The binder covers a surface of the bacterial hydrogenase maturation factor HypC that runs from a helix, across several largely hydrophobic strands, to the neighboring loops. All structures and binding outcomes described here are computed, and none has been measured.

HypC sequence: MCLGIPGQIVAITDAGRMMALADVSGVKRAVNVACVAEGPLEDLLGHWALIHVGFAMSLIDEAEAARTLEALRDLGEAQETLAQMAEGAAALEGRG

Starting minibinder, 92 residues: DLKPPMELYKEILENEKKFTPVVYLLLRLRIQKKIRREARKEGKKDIEKEAEKQIKIIKKQMIKILRKRFKKHEKIFGKGDKEITEEMLANW

Modelled complex:
């Protein structure tokens, strides 16, 4: 899944590789947290982040995460965009 | 979805300060991709081309911000992850 979408960091899975598990709308995703880590990786637990292509790109607070998810849901993008981004940029086939 | 698409787009775009810069660019990107998809469906070539132009501009802005953040962390975590991240950032 390679969509820019908020997720909550719920576990550190491999500290040596900077890997964590993020909860993205109920779906658990592996994410690399190197871009947002500032100290012990345990400090990231419970924090929200913008997740893209398996990376936590920016930390966001819970209110911003909620606003962003609401905007994506209103746009009809949360589920369709997740599937579309996973297919990559070359999947433009006009299937409607 | 109760709001007209253009009213929803305007509401999001007018609330820039409610979002961090990367999130705001993400929302702008999503809006332009939706406009592009709708324009393709309706055969509106001029609107589709303008949306594609905006998508490219937004992706460049996102890449600049995220590369700056990765450069800050590269000194801590090594260069191998930087190279992979730059390729992935280019694919927003």
């Amino acid at each position: 899944m390679c969509l820019g979408i908020p997720g909550q960091i719920v576990a550190i899975t491999d500290a040596g590789r900077m890997m964590a598990l993020a909860d993205v709308s109920g779906v658990k995703r592996a994410v690399n947290v190197a871009c947002v880590a500032e100290g012990p990786l345990e400090d990231l637990l419970g924090h929200w982040a913008l997740i893209h292509v398996g990376f936590a790109m920016s930390l966001i607070d819970e209110a911003e995460a909620a606003r962003t998810l609401e905007a994506l849901r209103d746009l009809g993008e949360a589920q369709e965009t997740l599937a579309q981004m996973a297919e990559g940029a070359a999947a433009l086939e006009g299937r409607g | 979805d109760l709001k007209p698409p253009m009213e929803l787009y305007k509401e999001i775009l007018e609330n820039e300060k409610k979002f961090t810069p990367v999130v705001y660019l993400l929302l702008r990107l999503r809006i332009q991709k939706k406009i592009r998809r709708e324009a393709r469906k309706e055969g509106k070539k001029d609107i589709e081309k303008e949306a594609e132009k905006q998508i490219k501009i937004i992706k460049k802005q996102m890449i600049k911000i995220l590369r700056k953040r990765f450069k800050k962390h590269e000194k801590i975590f090594g260069k191998g992850d930087k190279e992979i991240t730059e390729e992935m950032l280019a694919n927003w």

Each step modifies the baseline, the best design so far, and replacements are carried forward only where stated. Replaced residues always belong to the binder.

Step 1 makes Val23Leu in helix 2, where valine rests against target Leu50 and Thr68. Computed binding goes down. The binder can no longer be placed reliably on the target, which may mean that this site has no room for a longer side chain.

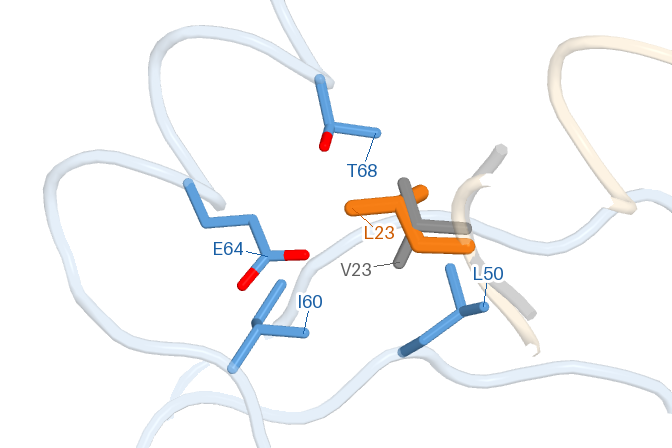
Val23Leu near target Leu50, Ile60, Glu64 and Thr68, with the old side chain in gray, the new one in orange and target residues in blue. In every panel, a dashed line is a polar contact in that particular model; some don't hold up in repeat predictions, and the text doesn't count them.

Step 2, Arg40Trp, alters a helix 2 residue with no lasting target contact. The prediction is essentially unchanged. Tryptophan finds no steady partner either, suggesting that the position lies outside the interface.

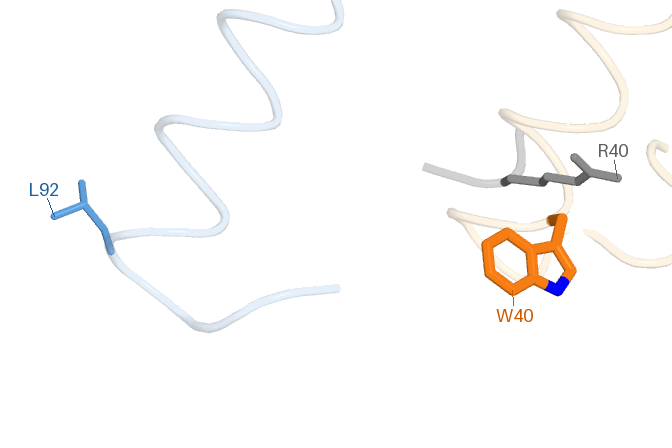
Arg40Trp, shown with target Leu92.

In step 3, Leu26Val shortens a helix 2 side chain that lies against target Gly4 and Leu50. The variant comes out level with the baseline in the prediction. Valine only grazes target Leu3, Gly4 and Leu50, so leucine's closer fit apparently contributes little.

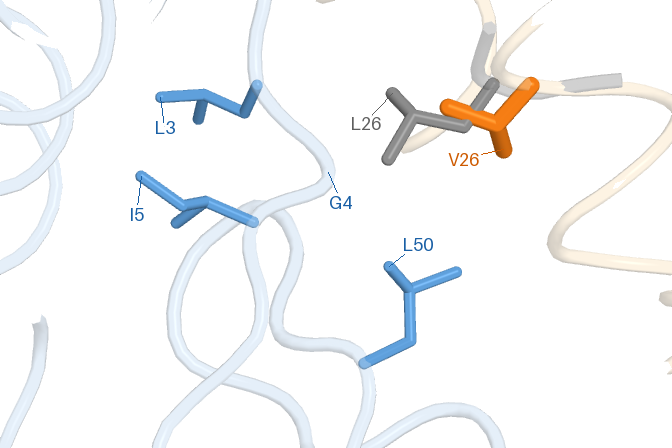
Leu26Val beside target Leu3, Gly4, Ile5 and Leu50.

Step 4 introduces Leu66Met in helix 3, where leucine touches target Met57. Computed binding holds steady. Methionine also reaches target Cys35 and Phe55, but the two similarly sized hydrophobic residues seem to serve equally well.

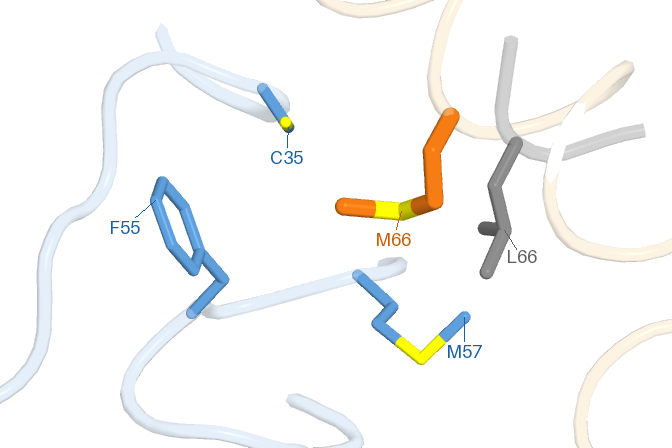
Leu66Met with target Cys35, Phe55 and Met57.

Step 5 is Ile31Arg, at a helix 2 position in contact with target Leu75. It is predicted to weaken binding. No dependable bound arrangement emerges, plausibly because a charged group is a poor partner for the target's leucine.

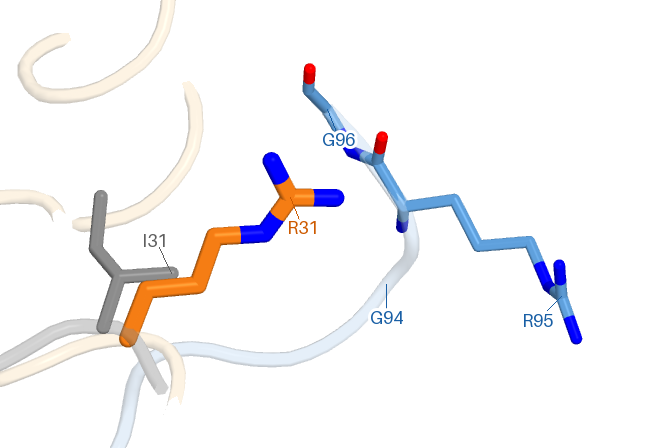
Ile31Arg, with the old binder overlaid on the new pose and target Gly94, Arg95 and Gly96 drawn.

Step 6, Leu26Tyr, replaces the leucine lying on target Gly4 and Leu50. Computed binding goes up, and Tyr26 enters the baseline. Tyrosine keeps both contacts and adds a hydrogen bond to the Gly4 backbone, so its advantage probably comes from pairing a broad ring with a polar tip. Elsewhere, binder Lys3 engages target Asp74, while binder Tyr9 and Ile12 leave target Leu75.

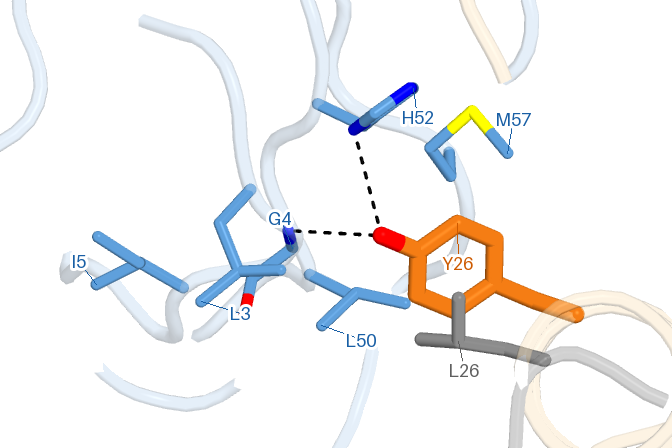
Leu26Tyr among target Leu3, Gly4, Ile5, Leu50, His52 and Met57.

Step 7 makes Tyr26Glu, exchanging the ring that contacts target Gly4 and Leu50 for an acid. The variant comes out behind in the prediction. Glutamate retains those contacts and the backbone hydrogen bond, but the binder shifts and its Arg37 loses a salt bridge to target Glu77. The hydrogen bond alone thus seems insufficient, and a charge may sit poorly on this nonpolar patch.

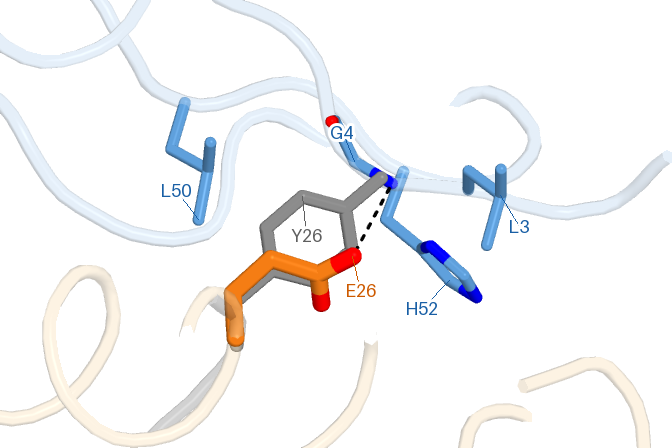
Tyr26Glu near target Leu3, Gly4, Leu50 and His52, with the old binder overlaid on the new pose.

Step 8 combines two loop replacements, Phe77Leu and Trp92Leu. The phenylalanine touches target Met18 and Ala34, and the tryptophan target His52 and Met57. The pair is predicted to strengthen binding, and both are kept. Leu77 retains Met18 and binder Leu92 only brushes the tryptophan's partners, while binder Tyr26 gains target Met57 and binder Met88 gains target His52. Smaller side chains may let these other residues settle closer, although neither replacement can be credited alone.

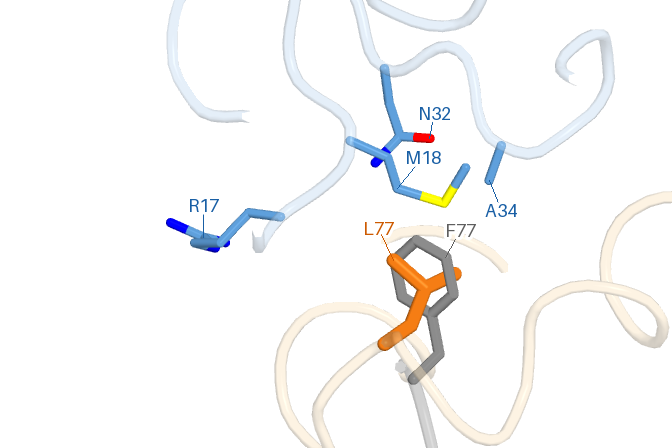
Phe77Leu with target Arg17, Met18, Asn32 and Ala34.

Step 9 pairs Tyr26His with Leu66Lys. In the baseline, the tyrosine contacts target Gly4, Leu50, His52 and Met57, and the leucine target Cys35 and Met57. Computed binding goes down sharply. Histidine keeps Leu50 and the Gly4 hydrogen bond but misses His52 and Met57, and lysine retains only Met57. The smaller ring, a charge on a hydrophobic surface, or both could be responsible.

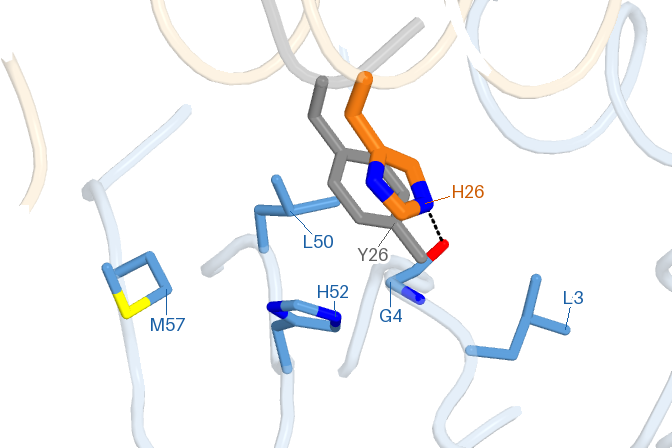
Tyr26His beside target Leu3, Gly4, Leu50, His52 and Met57.

In step 10, Asn91Ser changes a helix 4 residue whose backbone forms a hydrogen bond to target His52. Predicted binding stays about the same. Serine also bonds to His52, which may explain the tolerance.

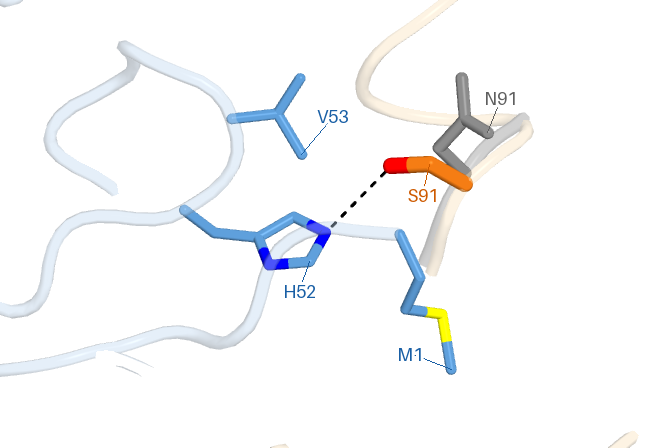
Asn91Ser with target Met1, His52 and Val53.

Step 11, Asp81Met, replaces a helix 4 aspartate that forms a salt bridge with target Arg17. The prediction hardly moves. Methionine has no persistent target contact, so the bridge appears dispensable, as exposed ion pairs often are.

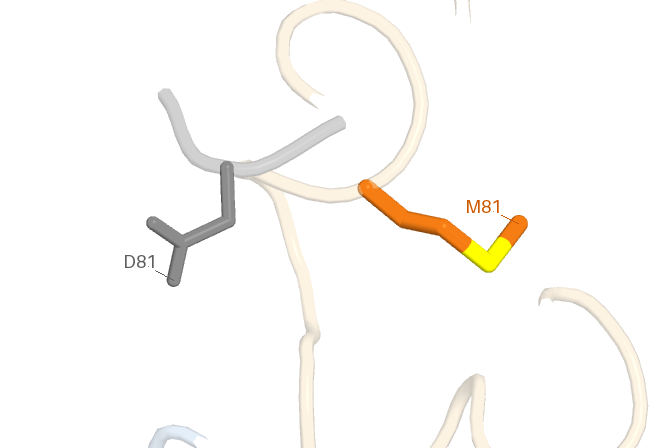
Asp81Met, with the old binder overlaid on the new pose and no target residue near enough to draw.

Step 12 joins Ile31Tyr in helix 2 with Ile76Arg in helix 3, where the isoleucines touch target Leu75 and Met18, respectively. This variant comes out far behind in the prediction. Both contacts persist and arginine adds a hydrogen bond to the backbone of target Ala15, although binder Lys3 loses contacts with target Asp74. The local contacts do not explain so large a drop, and it cannot be assigned to either replacement.

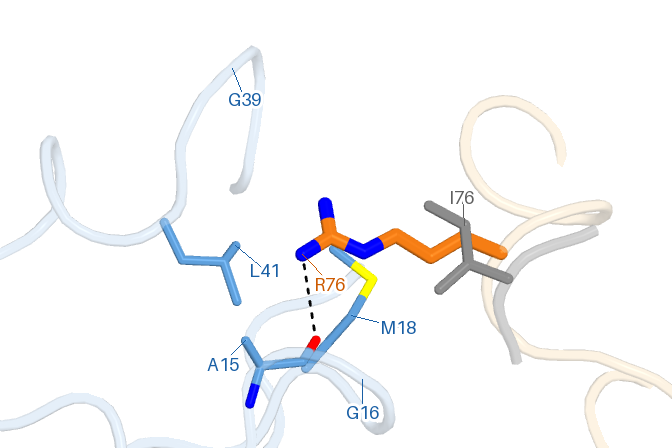
Ile76Arg among target Ala15, Gly16, Met18, Gly39 and Leu41.

Step 13 makes Arg69Lys and Thr85Gly. The helix 3 arginine lies against target Cys35 and bonds to the backbone of target Met57, while the helix 4 threonine just grazes target Phe55. Computed binding is about unchanged. Lysine keeps Cys35 without the hydrogen bond, and glycine remains marginal at Phe55, suggesting that neither that bond nor the threonine contributes much.

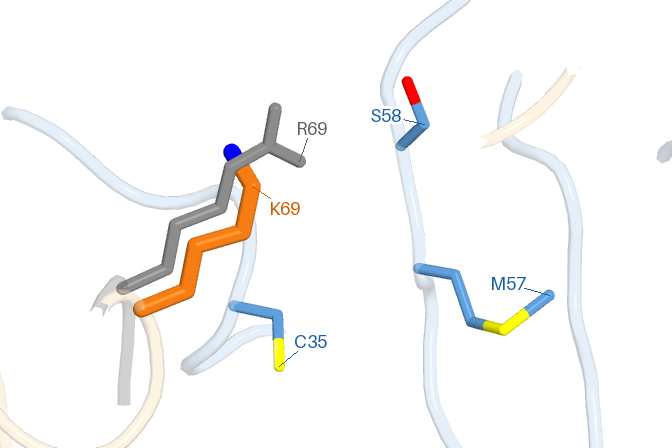
Arg69Lys with target Cys35, Met57 and Ser58.

Step 14 combines Lys3His with Tyr26Leu. The lysine, in the N-terminal loop, touches target Asp74 and shares a backbone hydrogen bond with it, and the tyrosine spans target Gly4, Leu50, His52 and Met57. Together the replacements are predicted to weaken binding greatly. Histidine holds no steady contact, and leucine keeps only Gly4 and Leu50, without hydrogen bonds. Losing the tyrosine probably matters, given step 6, but the share due to position 3 is unresolved.

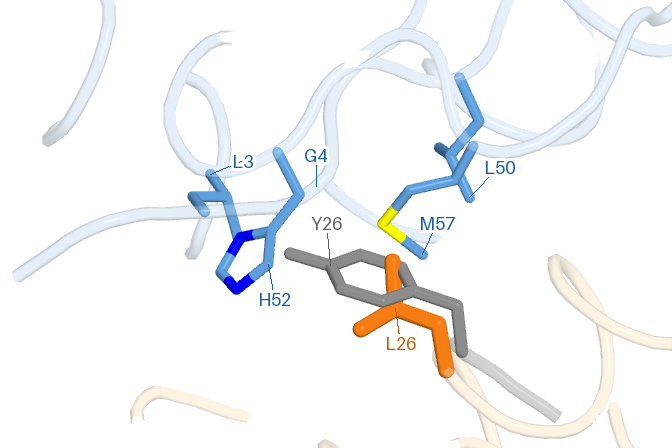
Tyr26Leu near target Leu3, Gly4, Leu50, His52 and Met57.

Step 15 is Thr85Phe, at the helix 4 threonine that scarcely reaches target Phe55. The variant comes out ahead in the prediction and becomes the baseline. Phenylalanine sits against target Cys35 and Phe55, and binder Met88 gains target Val53. The ring likely fills hydrophobic space that threonine and glycine both leave open.

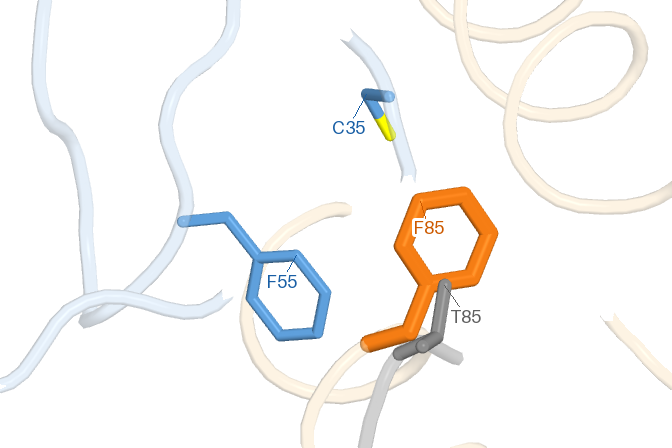
Thr85Phe beside target Cys35 and Phe55.

Step 16 brings together Thr20Lys and Asp81Tyr. The threonine, in the loop before helix 2, forms hydrogen bonds with target Ser58 and Glu64, and the aspartate pairs with target Arg17. Computed binding goes down steeply. Lysine keeps the backbone bond to Glu64 and adds a salt bridge, but threonine's side-chain bonds disappear and binder Val23 leaves target Glu64 and Thr68. Tyrosine lies against target Arg17, Met19 and Leu92. Since position 81 tolerates methionine, the loop replacement is the likelier cause, though the bulky tyrosine cannot be excluded.

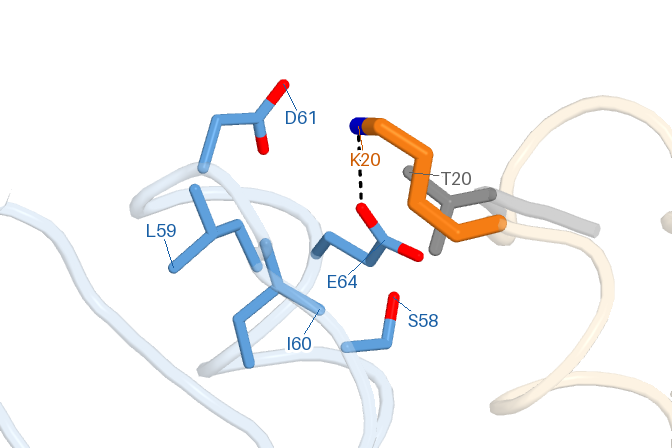
Thr20Lys with target Ser58, Leu59, Ile60, Asp61 and Glu64.

In step 17, His73Ser replaces a helix 3 histidine that touches target Met18 and Ala34 and bonds to the backbone of target Ala37. The prediction shows no clear difference. Serine keeps both contacts and bonds to the Ala34 backbone instead, apparently an even trade.

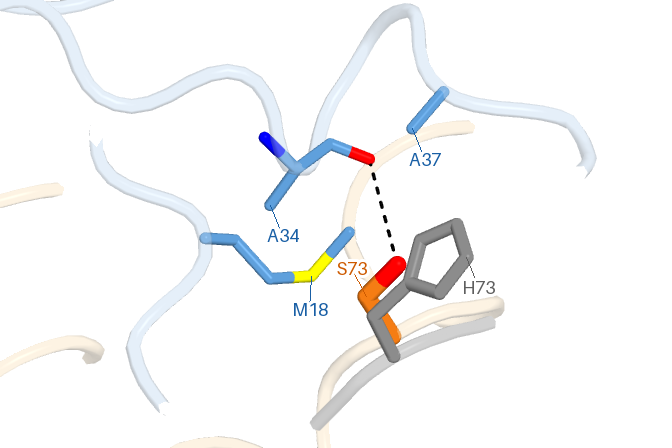
His73Ser near target Met18, Ala34 and Ala37.

Step 18, Arg69Ile, replaces the arginine that meets target Cys35 and the Met57 backbone. It is predicted to weaken binding. Isoleucine keeps Cys35 and lacks the hydrogen bond, but so does the lysine tolerated in step 13. Lost length or positive charge, or isoleucine's branching, is therefore a more plausible cause.

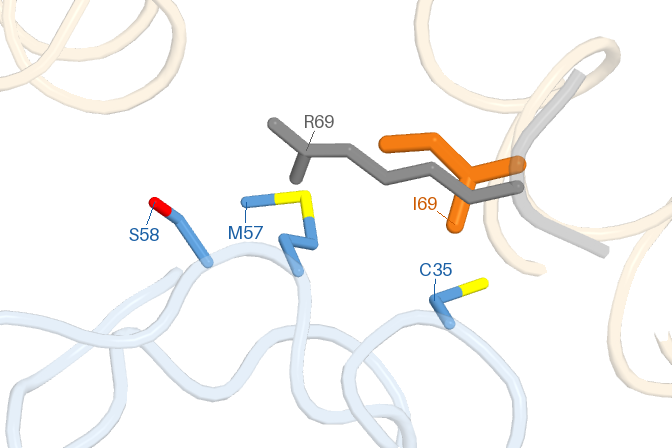
Arg69Ile with target Cys35, Met57 and Ser58.

Step 19 makes Leu8Glu in helix 1, where leucine rests on target Asp74 and Leu75. Computed binding remains roughly level. Glutamate makes no stable contact and binder Lys3 releases Asp74, but binder Tyr9 and Ile12 now meet target Leu75 and Ala71, respectively, which may compensate.

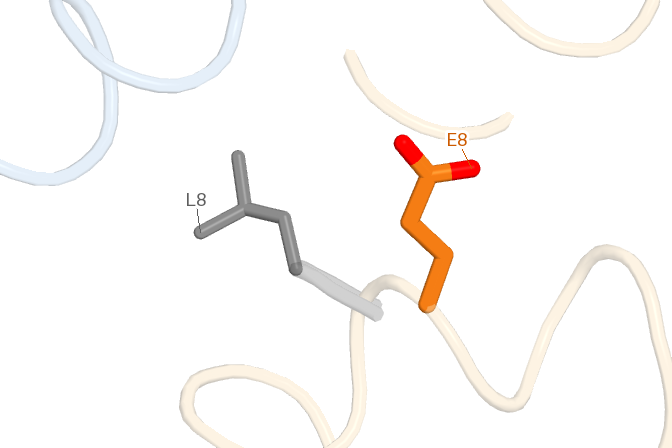
Leu8Glu, with the old binder overlaid on the new pose and no target residue close enough to show.

The best design of the series is the step 15 variant, which carries Leu26Tyr, Phe77Leu, Thr85Phe and Trp92Leu. It comes out far ahead of the starting design in the prediction, and its interface is modelled with confidence.

Its sequence: DLKPPMELYKEILENEKKFTPVVYLYLRLRIQKKIRREARKEGKKDIEKEAEKQIKIIKKQMIKILRKRFKKHEKILGKGDKEIFEEMLANL

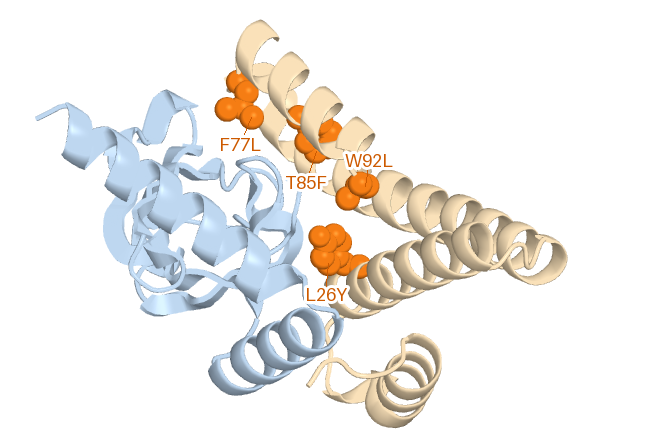
The whole final complex, with HypC in pale blue, the binder in pale orange and the side chains that differ from the start as orange spheres.

Against HypC, the predictions favor hydrophobic coverage of the strands, with aromatic rings at two binder positions. Position 26 does best with tyrosine, which covers target Leu50 and Met57 while bonding to the Gly4 backbone, and position 85 with phenylalanine, against target Cys35 and Phe55. Leucines at 77 and 92, tested only together, are preferred to the larger aromatics. Compact hydrophobic residues suit positions 23 and 31, which face the target helix, and leucine or methionine suits 66. Position 69 appears to need a long, basic side chain, and threonine at 20 is worth retaining for its hydrogen bonds to target Ser58 and Glu64. Binder positions 8, 40, 73, 81 and 91 each tolerate the replacement tried there alone.

The predictions disfavor leucine at 23, arginine at 31, glutamate at 26 and isoleucine at 69. On the less direct evidence of paired replacements, they also argue against histidine at 26, lysine at 20 or 66, and tyrosine at 31 combined with arginine at 76.